A nanobody against the phage head-tail adapter protein from Dietzia

Target sequence: MIVFQDRAVLERREIVDRDRYGSPIYADVEIPVRCTMSPLGSTETVAHRDMVSTRYRMLTGPRTEIKPADRVVWRGVDYDVDGDVERHTVAGRDHHFEVILKRTTG

Starting nanobody: EVQLVESGGGLVQPGRSLTLSCAASGFTFSIYAIGWYRQAPGKQRELVAAIKDEAILRADSVKGRFTISRDNAKNSIYLQMNSLRPEDTALYYCAAGSGLITADYWGQGTQVTVSS

Predicted complex (target, then binder):
């Protein structure tokens, strides 16, 4: 049983309306989600004492599908999805989703 | 018959907080987008924030300051307004529609005035 004790926000580009010609109008929406955030990798020294990027494993419940193009905001920090979204099923039903997050760097 | 009733408006000082409420009746709350629009004197009405299902759309000018939420059991939505500025002064409307920026039903509005 996975406990989703963390709270994050997905930023996702969605169709929010259509114009008078039926063409989609897009906007970035915010989707609050419950999740489990687990740090991946330690802080590593590069070139003597430089820091390395912070990465996290994010798990969400069966009704909270994460998309590869989502941006994740957690505790005020932005993360990009790094790689594919893993869908985990039990008895043919979605059980949870897993993604690797990489901190967005300027 | 669809009805939207706003409350919680008033006069507040800059930097203070205010919570608006919108009680909805006459439709199934879970299938509509519901949100807040505002109209300042001499300006066009603009979207402040809307919610449909899990998705939230907020105007850039209020991100970080305003939060929309809903209570399905009470058929109500709320707008928590923090760090209010004089430029937030407007008549605030609750509105409902089929999409996040579609407003088919409107309330009468509640006035928010941010002034020293």
């Amino acid at each position: 049983m996975i406990v989703f004790q963390d709270r994050a926000v997905l930023e996702r580009r969605e169709i929010v309306d259509r114009d008078r010609y039926g063409s989609p109008i897009y906007a970035d929406v915010e989707i609050p989600v419950r999740c489990t955030m687990s740090p991946l990798g330690s802080t590593e020294t590069v070139a003597h004492r430089d820091m390395v990027s912070t990465r996290y494993r994010m798990l969400t419940g069966p009704r909270t599908e994460i998309k590869p193009a989502d941006r994740v905001v957690w505790r005020g920090v932005d993360y990009d999805v790094d790689g594919d979204v893993e869908r985990h099923t039990v008895a043919g039903r979605d059980h949870h989703f897993e993604v690797i997050l990489k901190r967005t760097t300027g | 018959e669809v009805q939207l009733v706003e409350s919680g408006g008033g006069l507040v000082q800059p930097g203070r907080s205010l919570t608006l409420s919108c009680a909805a009746s006459g439709f199934t709350f879970s299938i509509y987008a519901i949100g807040w629009y505002r109209q300042a004197p001499g300006k066009q009405r603009e979207l402040v924030a809307a919610i449909k299902d899990e998705a939230i759309l907020r105007a850039d000018s209020v991100k970080g300051r305003f939060t929309i939420s809903r209570d399905n059991a009470k058929n109500s939505i709320y707008l928590q307004m923090n760090s209010l500025r004089p430029e937030d002064t407007a008549l605030y409307y609750c509105a409902a529609g089929s999409g996040l920026i579609t407003a088919d039903y409107w309330g009468q509005g509640t006035q928010v005035t941010v002034s020293s």

All structures and binding effects described here were predicted from computer models of the complex, and none was measured.

The first variant introduced I56R into the binder's CDR2. Ile56 had rested against target Glu30 and Pro32, with a backbone hydrogen bond to Glu30. The mutation was predicted to improve binding, and the variant became the template for further changes. Arg56 kept only the backbone bond, and the binder shifted, bringing its Glu54 against target Pro32 and its Leu57 against Ala27 and Val29, while its Ala55 and CDR3 lost contacts. The gain may have come from this reseating.

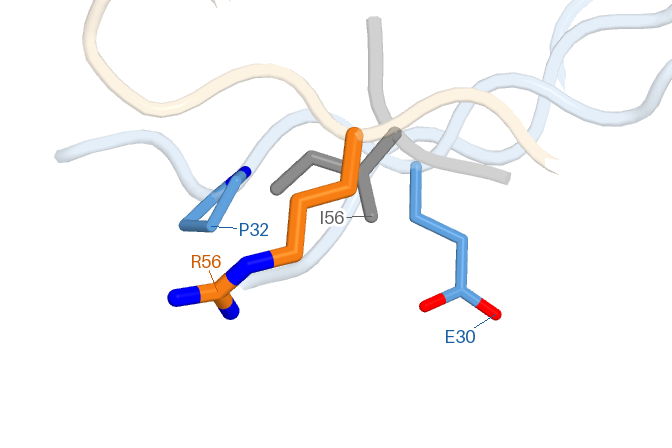
I56R beside target Glu30 and Pro32, with the old side chain gray, the new one orange and target residues blue. Throughout, dashed lines are the polar contacts of just the one model drawn; the description keeps to bonds found in a majority of the models.

A59R replaced a CDR2 alanine that only grazed target Tyr26 and Ala27. Predicted binding improved, and the mutation was kept. Arg59 formed a salt bridge with target Asp17, which probably outweighed the loss of contact between binder Ile101 and target Val16.

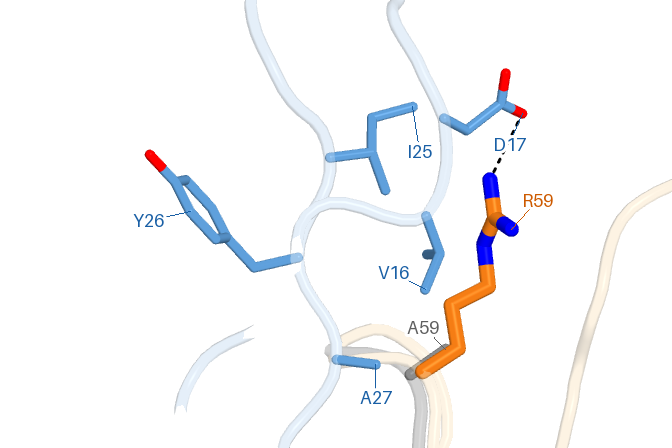
A59R with target Asp17, Tyr26 and Ala27.

L57I and R59K together altered the leucine lying against target Ala27 and Val29 and the arginine paired with Asp17. The pair was predicted to impair binding severely. Ile57 only brushed the target, Lys59 found no stable partner, and the binder moved, breaking the salt bridge from its Asp60 to target Arg13. Hydrophobicity and charge were preserved, so shape probably mattered, although neither mutation could be blamed alone.

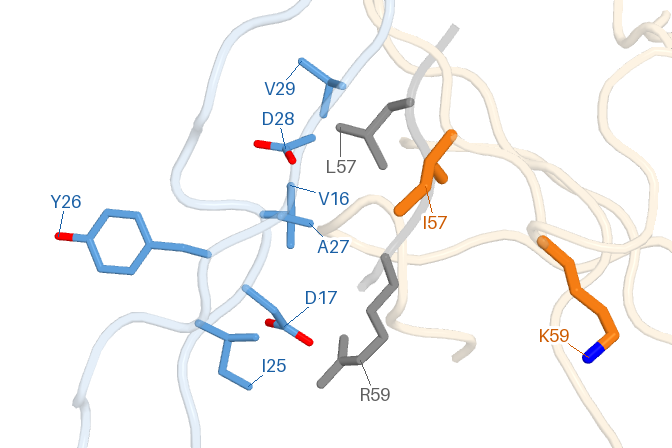
L57I and R59K with target Asp17, Ala27 and Val29.

The next variant combined T28I, at a CDR1 position with no lasting target contact, and R56I, at the residue bonded to the backbone of target Glu30. Computed binding was essentially unchanged, and the template stayed. Ile28 remained uninvolved and Ile56 kept the backbone bond. Unless the mutations offset each other, arginine had no clear advantage over isoleucine in this setting.

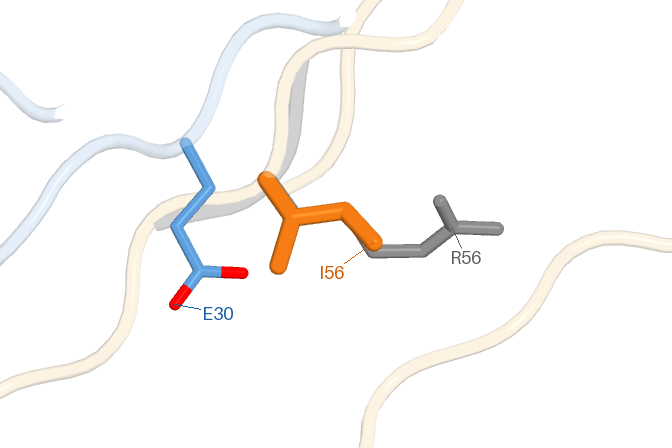
R56I beside target Glu30.

R56N placed a short amide at the same position, opposite target Glu30. This was predicted to impair binding. The backbone bond survived, so the contacts did not explain the loss.

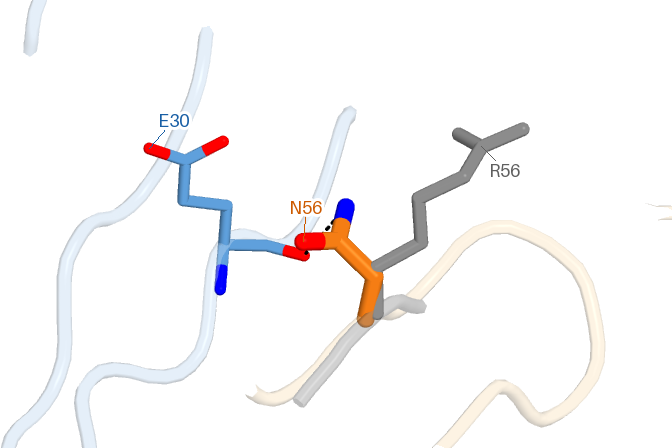
R56N beside target Glu30.

R56H exchanged that arginine, again bonded to target Glu30, for histidine. Modelled binding weakened here too. His56 made the same bond, suggesting that the side chain mattered in some way beyond backbone pairing.

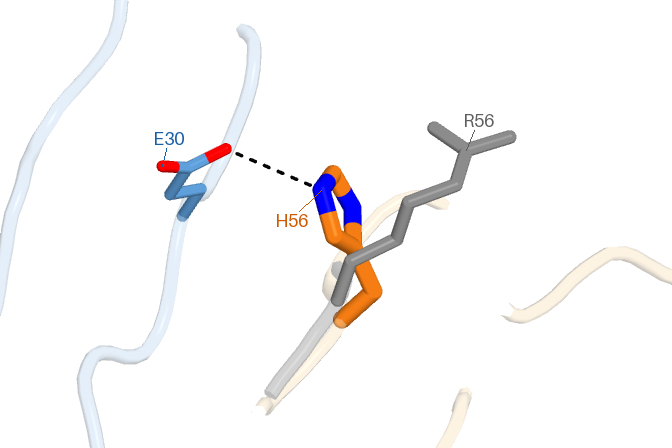
R56H beside target Glu30.

I34M and R58T were made together. Binder Ile34, in CDR1, had no persistent target contact, whereas Arg58 had a backbone hydrogen bond to target Asp28 and a salt bridge to Glu30. The variant was predicted to improve binding and became the template. Met34 stayed off the interface, and Thr58 kept the backbone bond without the salt bridge. Threonine favors extended strands and may have steadied the pairing, but this comparison could not separate the two mutations.

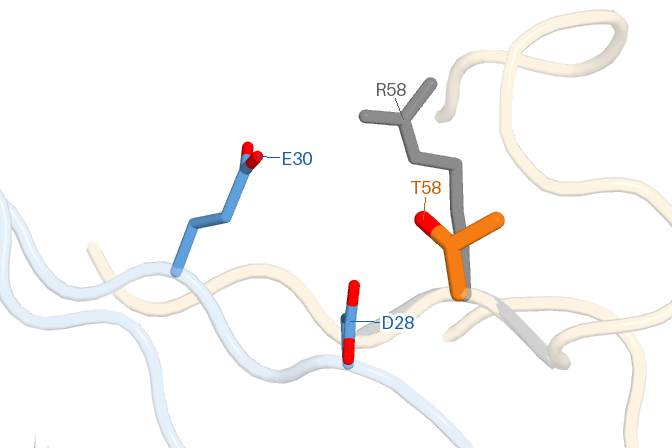
R58T with target Asp28 and Glu30.

R59M substituted a neutral chain for the arginine paired with target Asp17. A large loss of binding was predicted. Met59 settled against target Val16 and Ala27, but these nonpolar contacts apparently could not replace the salt bridge.

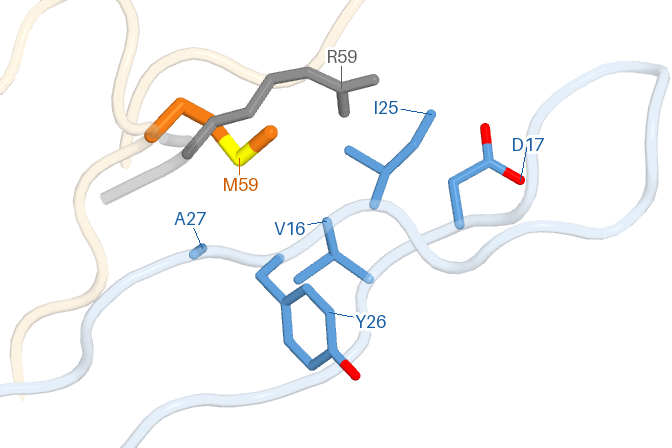
R59M with target Val16, Asp17 and Ala27.

A55M and R59N changed an alanine that skimmed target residues Val29 through Pro32 and the arginine facing Asp17. Together they were predicted to impair binding greatly. The binder shifted, and Met55 reached target Glu14, Val29 and Ile31, while Asn59 held no contact. The lost salt bridge was a likely cause, though added bulk at position 55 may have contributed.

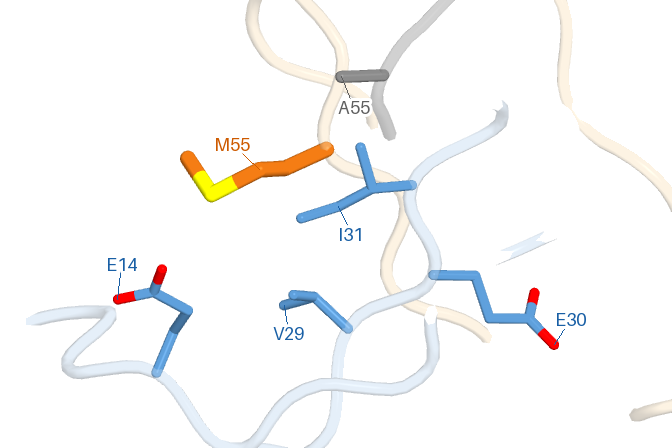
A55M with target Glu14, Val29 and Ile31.

R59A returned the partner of target Asp17 to its starting identity. Predicted binding fell sharply. Ala59 merely brushed target Ala27, and binder Asp60 lost its backbone bond and packing with target Tyr26. Arginine therefore seemed both to supply a charge pair and to hold the adjoining backbone in place.

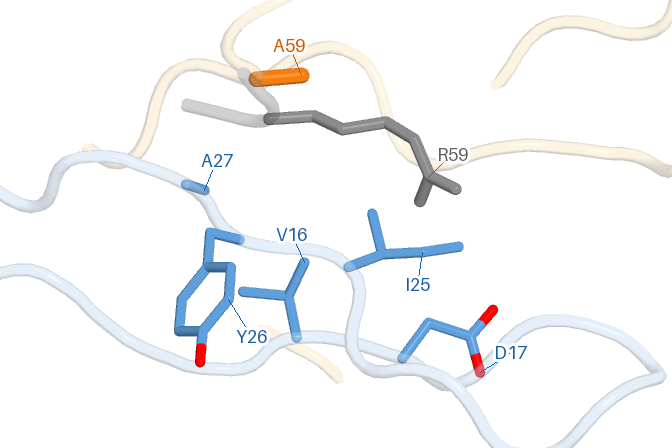
R59A with target Asp17, Tyr26 and Ala27.

L57F enlarged the leucine nestled among target Val16, Ala27 and Val29. It was predicted to impair binding severely. The binder could no longer be placed reliably on the target, possibly because a rigid aromatic ring did not fit this small aliphatic patch.

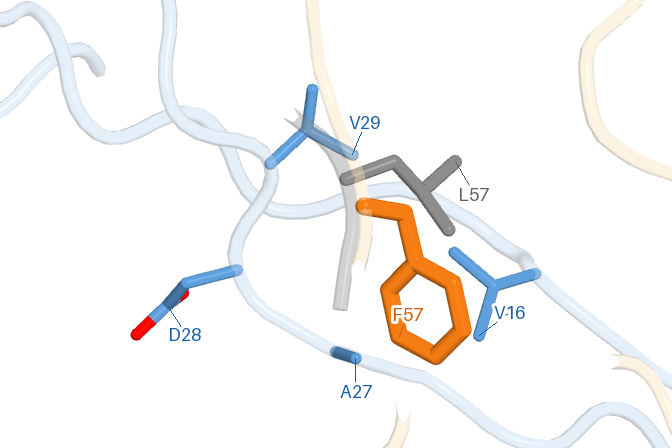
L57F with target Val16, Ala27 and Val29.

In CDR3, L100I altered a leucine in glancing contact with target Val29. The variant was expected to bind less well. Ile100 had no stable target contact, although so small a change in contacts offered little explanation.

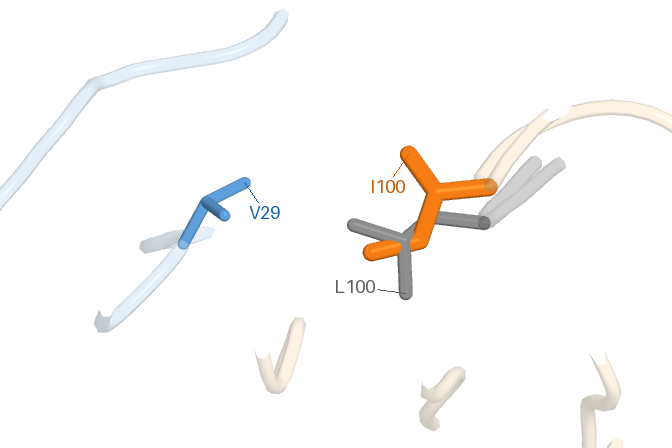
L100I near target Val29.

E54V removed the charge from a CDR2 residue that leaned on target Pro32. The predicted effect was neutral, and the template retained glutamate. Val54 also lay against the proline, suggesting that this contact did not need a carboxylate.

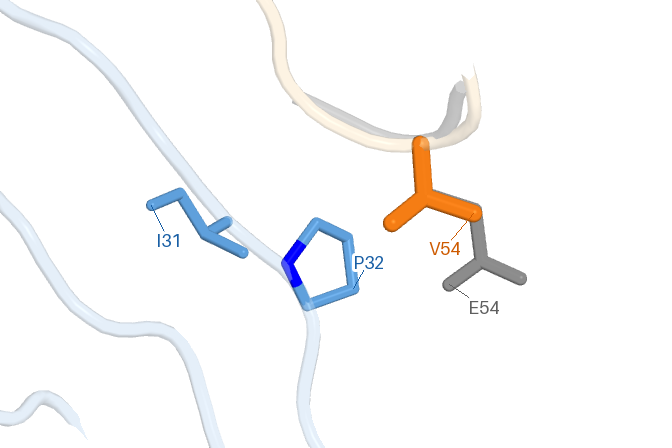
E54V with target Ile31 and Pro32.

R56Y put an aromatic ring on the residue paired with the backbone of target Glu30. Computed binding was much poorer. Tyr56 kept that pairing, added a hydrogen bond to Glu30 and lay against Glu30 and Pro32. However, binder Leu57 lost target Val16, and binder Thr58 lost its backbone bond to target Asp28. Accommodating the ring probably pulled the neighboring strand out of position.

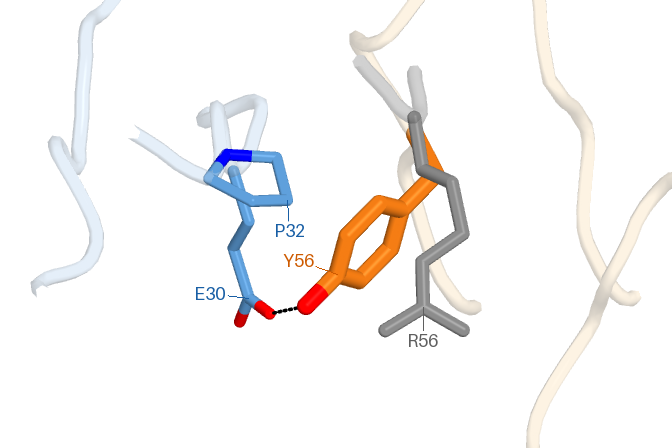
R56Y with target Glu30 and Pro32.

A55H and R59H placed histidines at the alanine skimming target Val29 through Pro32 and at the arginine bridging to Asp17. This combination was predicted to impair binding heavily. No dependable binding geometry emerged. Histidine, shorter than arginine and mostly neutral, was probably a poor partner for Asp17, but the two effects were not separable.

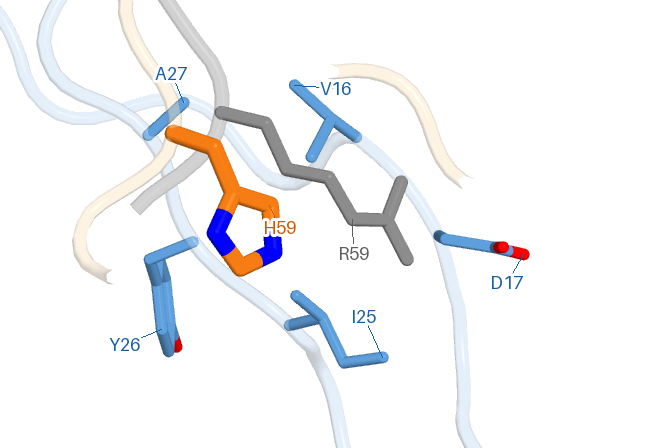
R59H with target Val16, Asp17 and Ala27.

T58R restored arginine where threonine bonded to the backbone of target Asp28, leaving binder Met34 in place. Predicted binding declined. Arg58 kept the backbone bond and regained its salt bridge to target Glu30, so the contacts alone did not account for the result. This reversal isolated a benefit of threonine, perhaps its preference for strands over the flexibility of arginine.

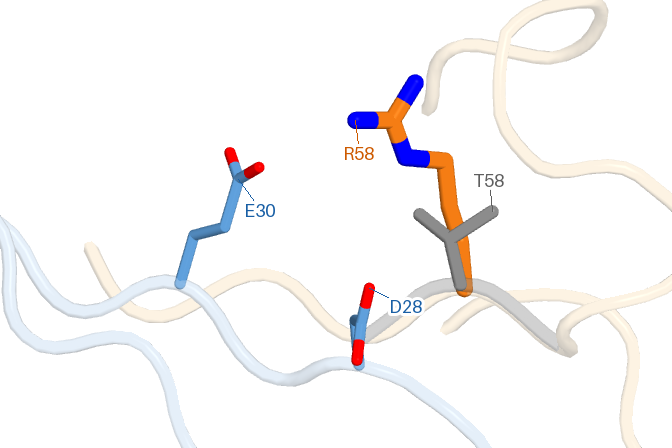
T58R with target Asp28 and Glu30.

R59Y offered tyrosine in place of the arginine that engaged target Asp17. The model predicted a severe impairment and gave no trustworthy arrangement of the complex. A bulky, uncharged ring presumably could not stand in for the guanidinium group.

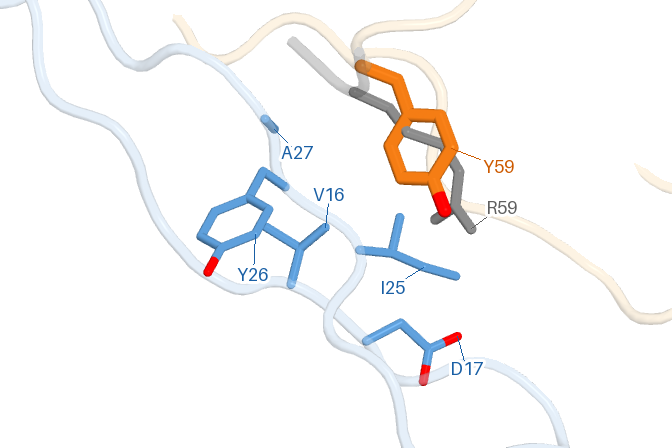
R59Y with target Asp17, Tyr26 and Ala27.

A55K lengthened the alanine that lightly touched target Val29 through Pro32. Binding was predicted to suffer greatly. Lys55 lay against target Ile31, where a long, charged chain was probably ill suited to the nonpolar surface.

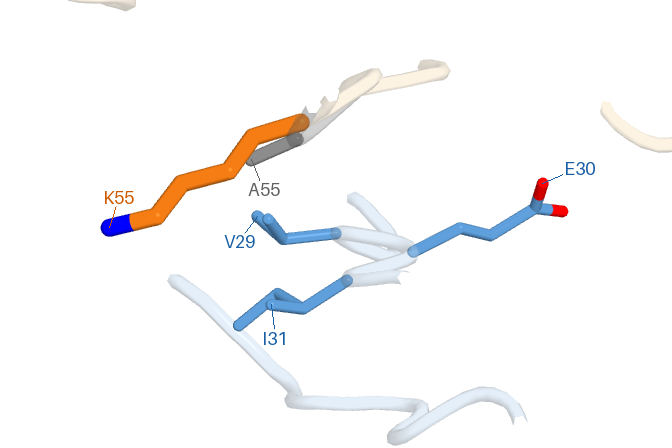
A55K with target Val29, Glu30 and Ile31.

The best design overall carried I34M, I56R, R58T and A59R. It had a confidently modelled interface and was predicted to bind far better than the starting nanobody.

Final sequence: EVQLVESGGGLVQPGRSLTLSCAASGFTFSIYAMGWYRQAPGKQRELVAAIKDEARLTRDSVKGRFTISRDNAKNSIYLQMNSLRPEDTALYYCAAGSGLITADYWGQGTQVTVSS

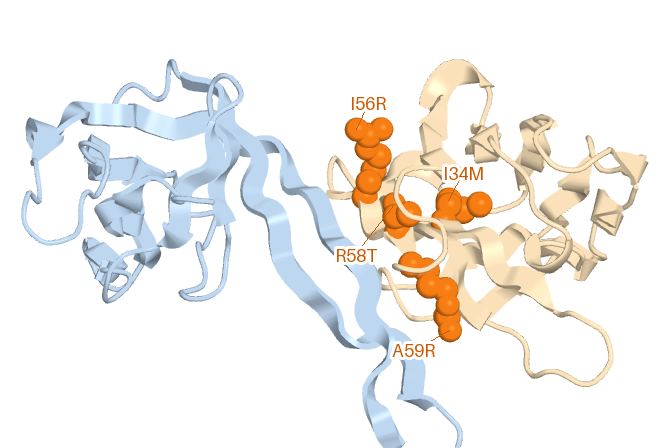
The final complex, with the target pale blue, the binder pale orange and side chains that differ from the start as orange spheres.

The predictions favored a binder that laid CDR2 and the following framework along a target strand, with binder positions 56, 58 and 60 hydrogen bonded to the backbone of target Glu30, Asp28 and Tyr26. The clearest side-chain preference was arginine at 59, reaching target Asp17, and every variant that replaced it fared much worse. Leucine at 57 suited the patch of target Val16, Ala27 and Val29, and threonine was preferred to arginine at 58. Position 56 accepted arginine and apparently isoleucine, while 54 accepted glutamate or valine. Untested framework residues completed the interface: binder Leu47 met target Val16, binder Asp60 paired with target Arg13, and binder Kys63 paired with target Asp28 and Glu30.

The predictions disfavored phenylalanine at binder position 57, asparagine, histidine or tyrosine at 56, isoleucine at 100, and lysine at 55, where alanine remained the safest choice. Extra contacts brought no predicted benefit when they came at the expense of the backbone pairing or the salt bridge to target Asp17.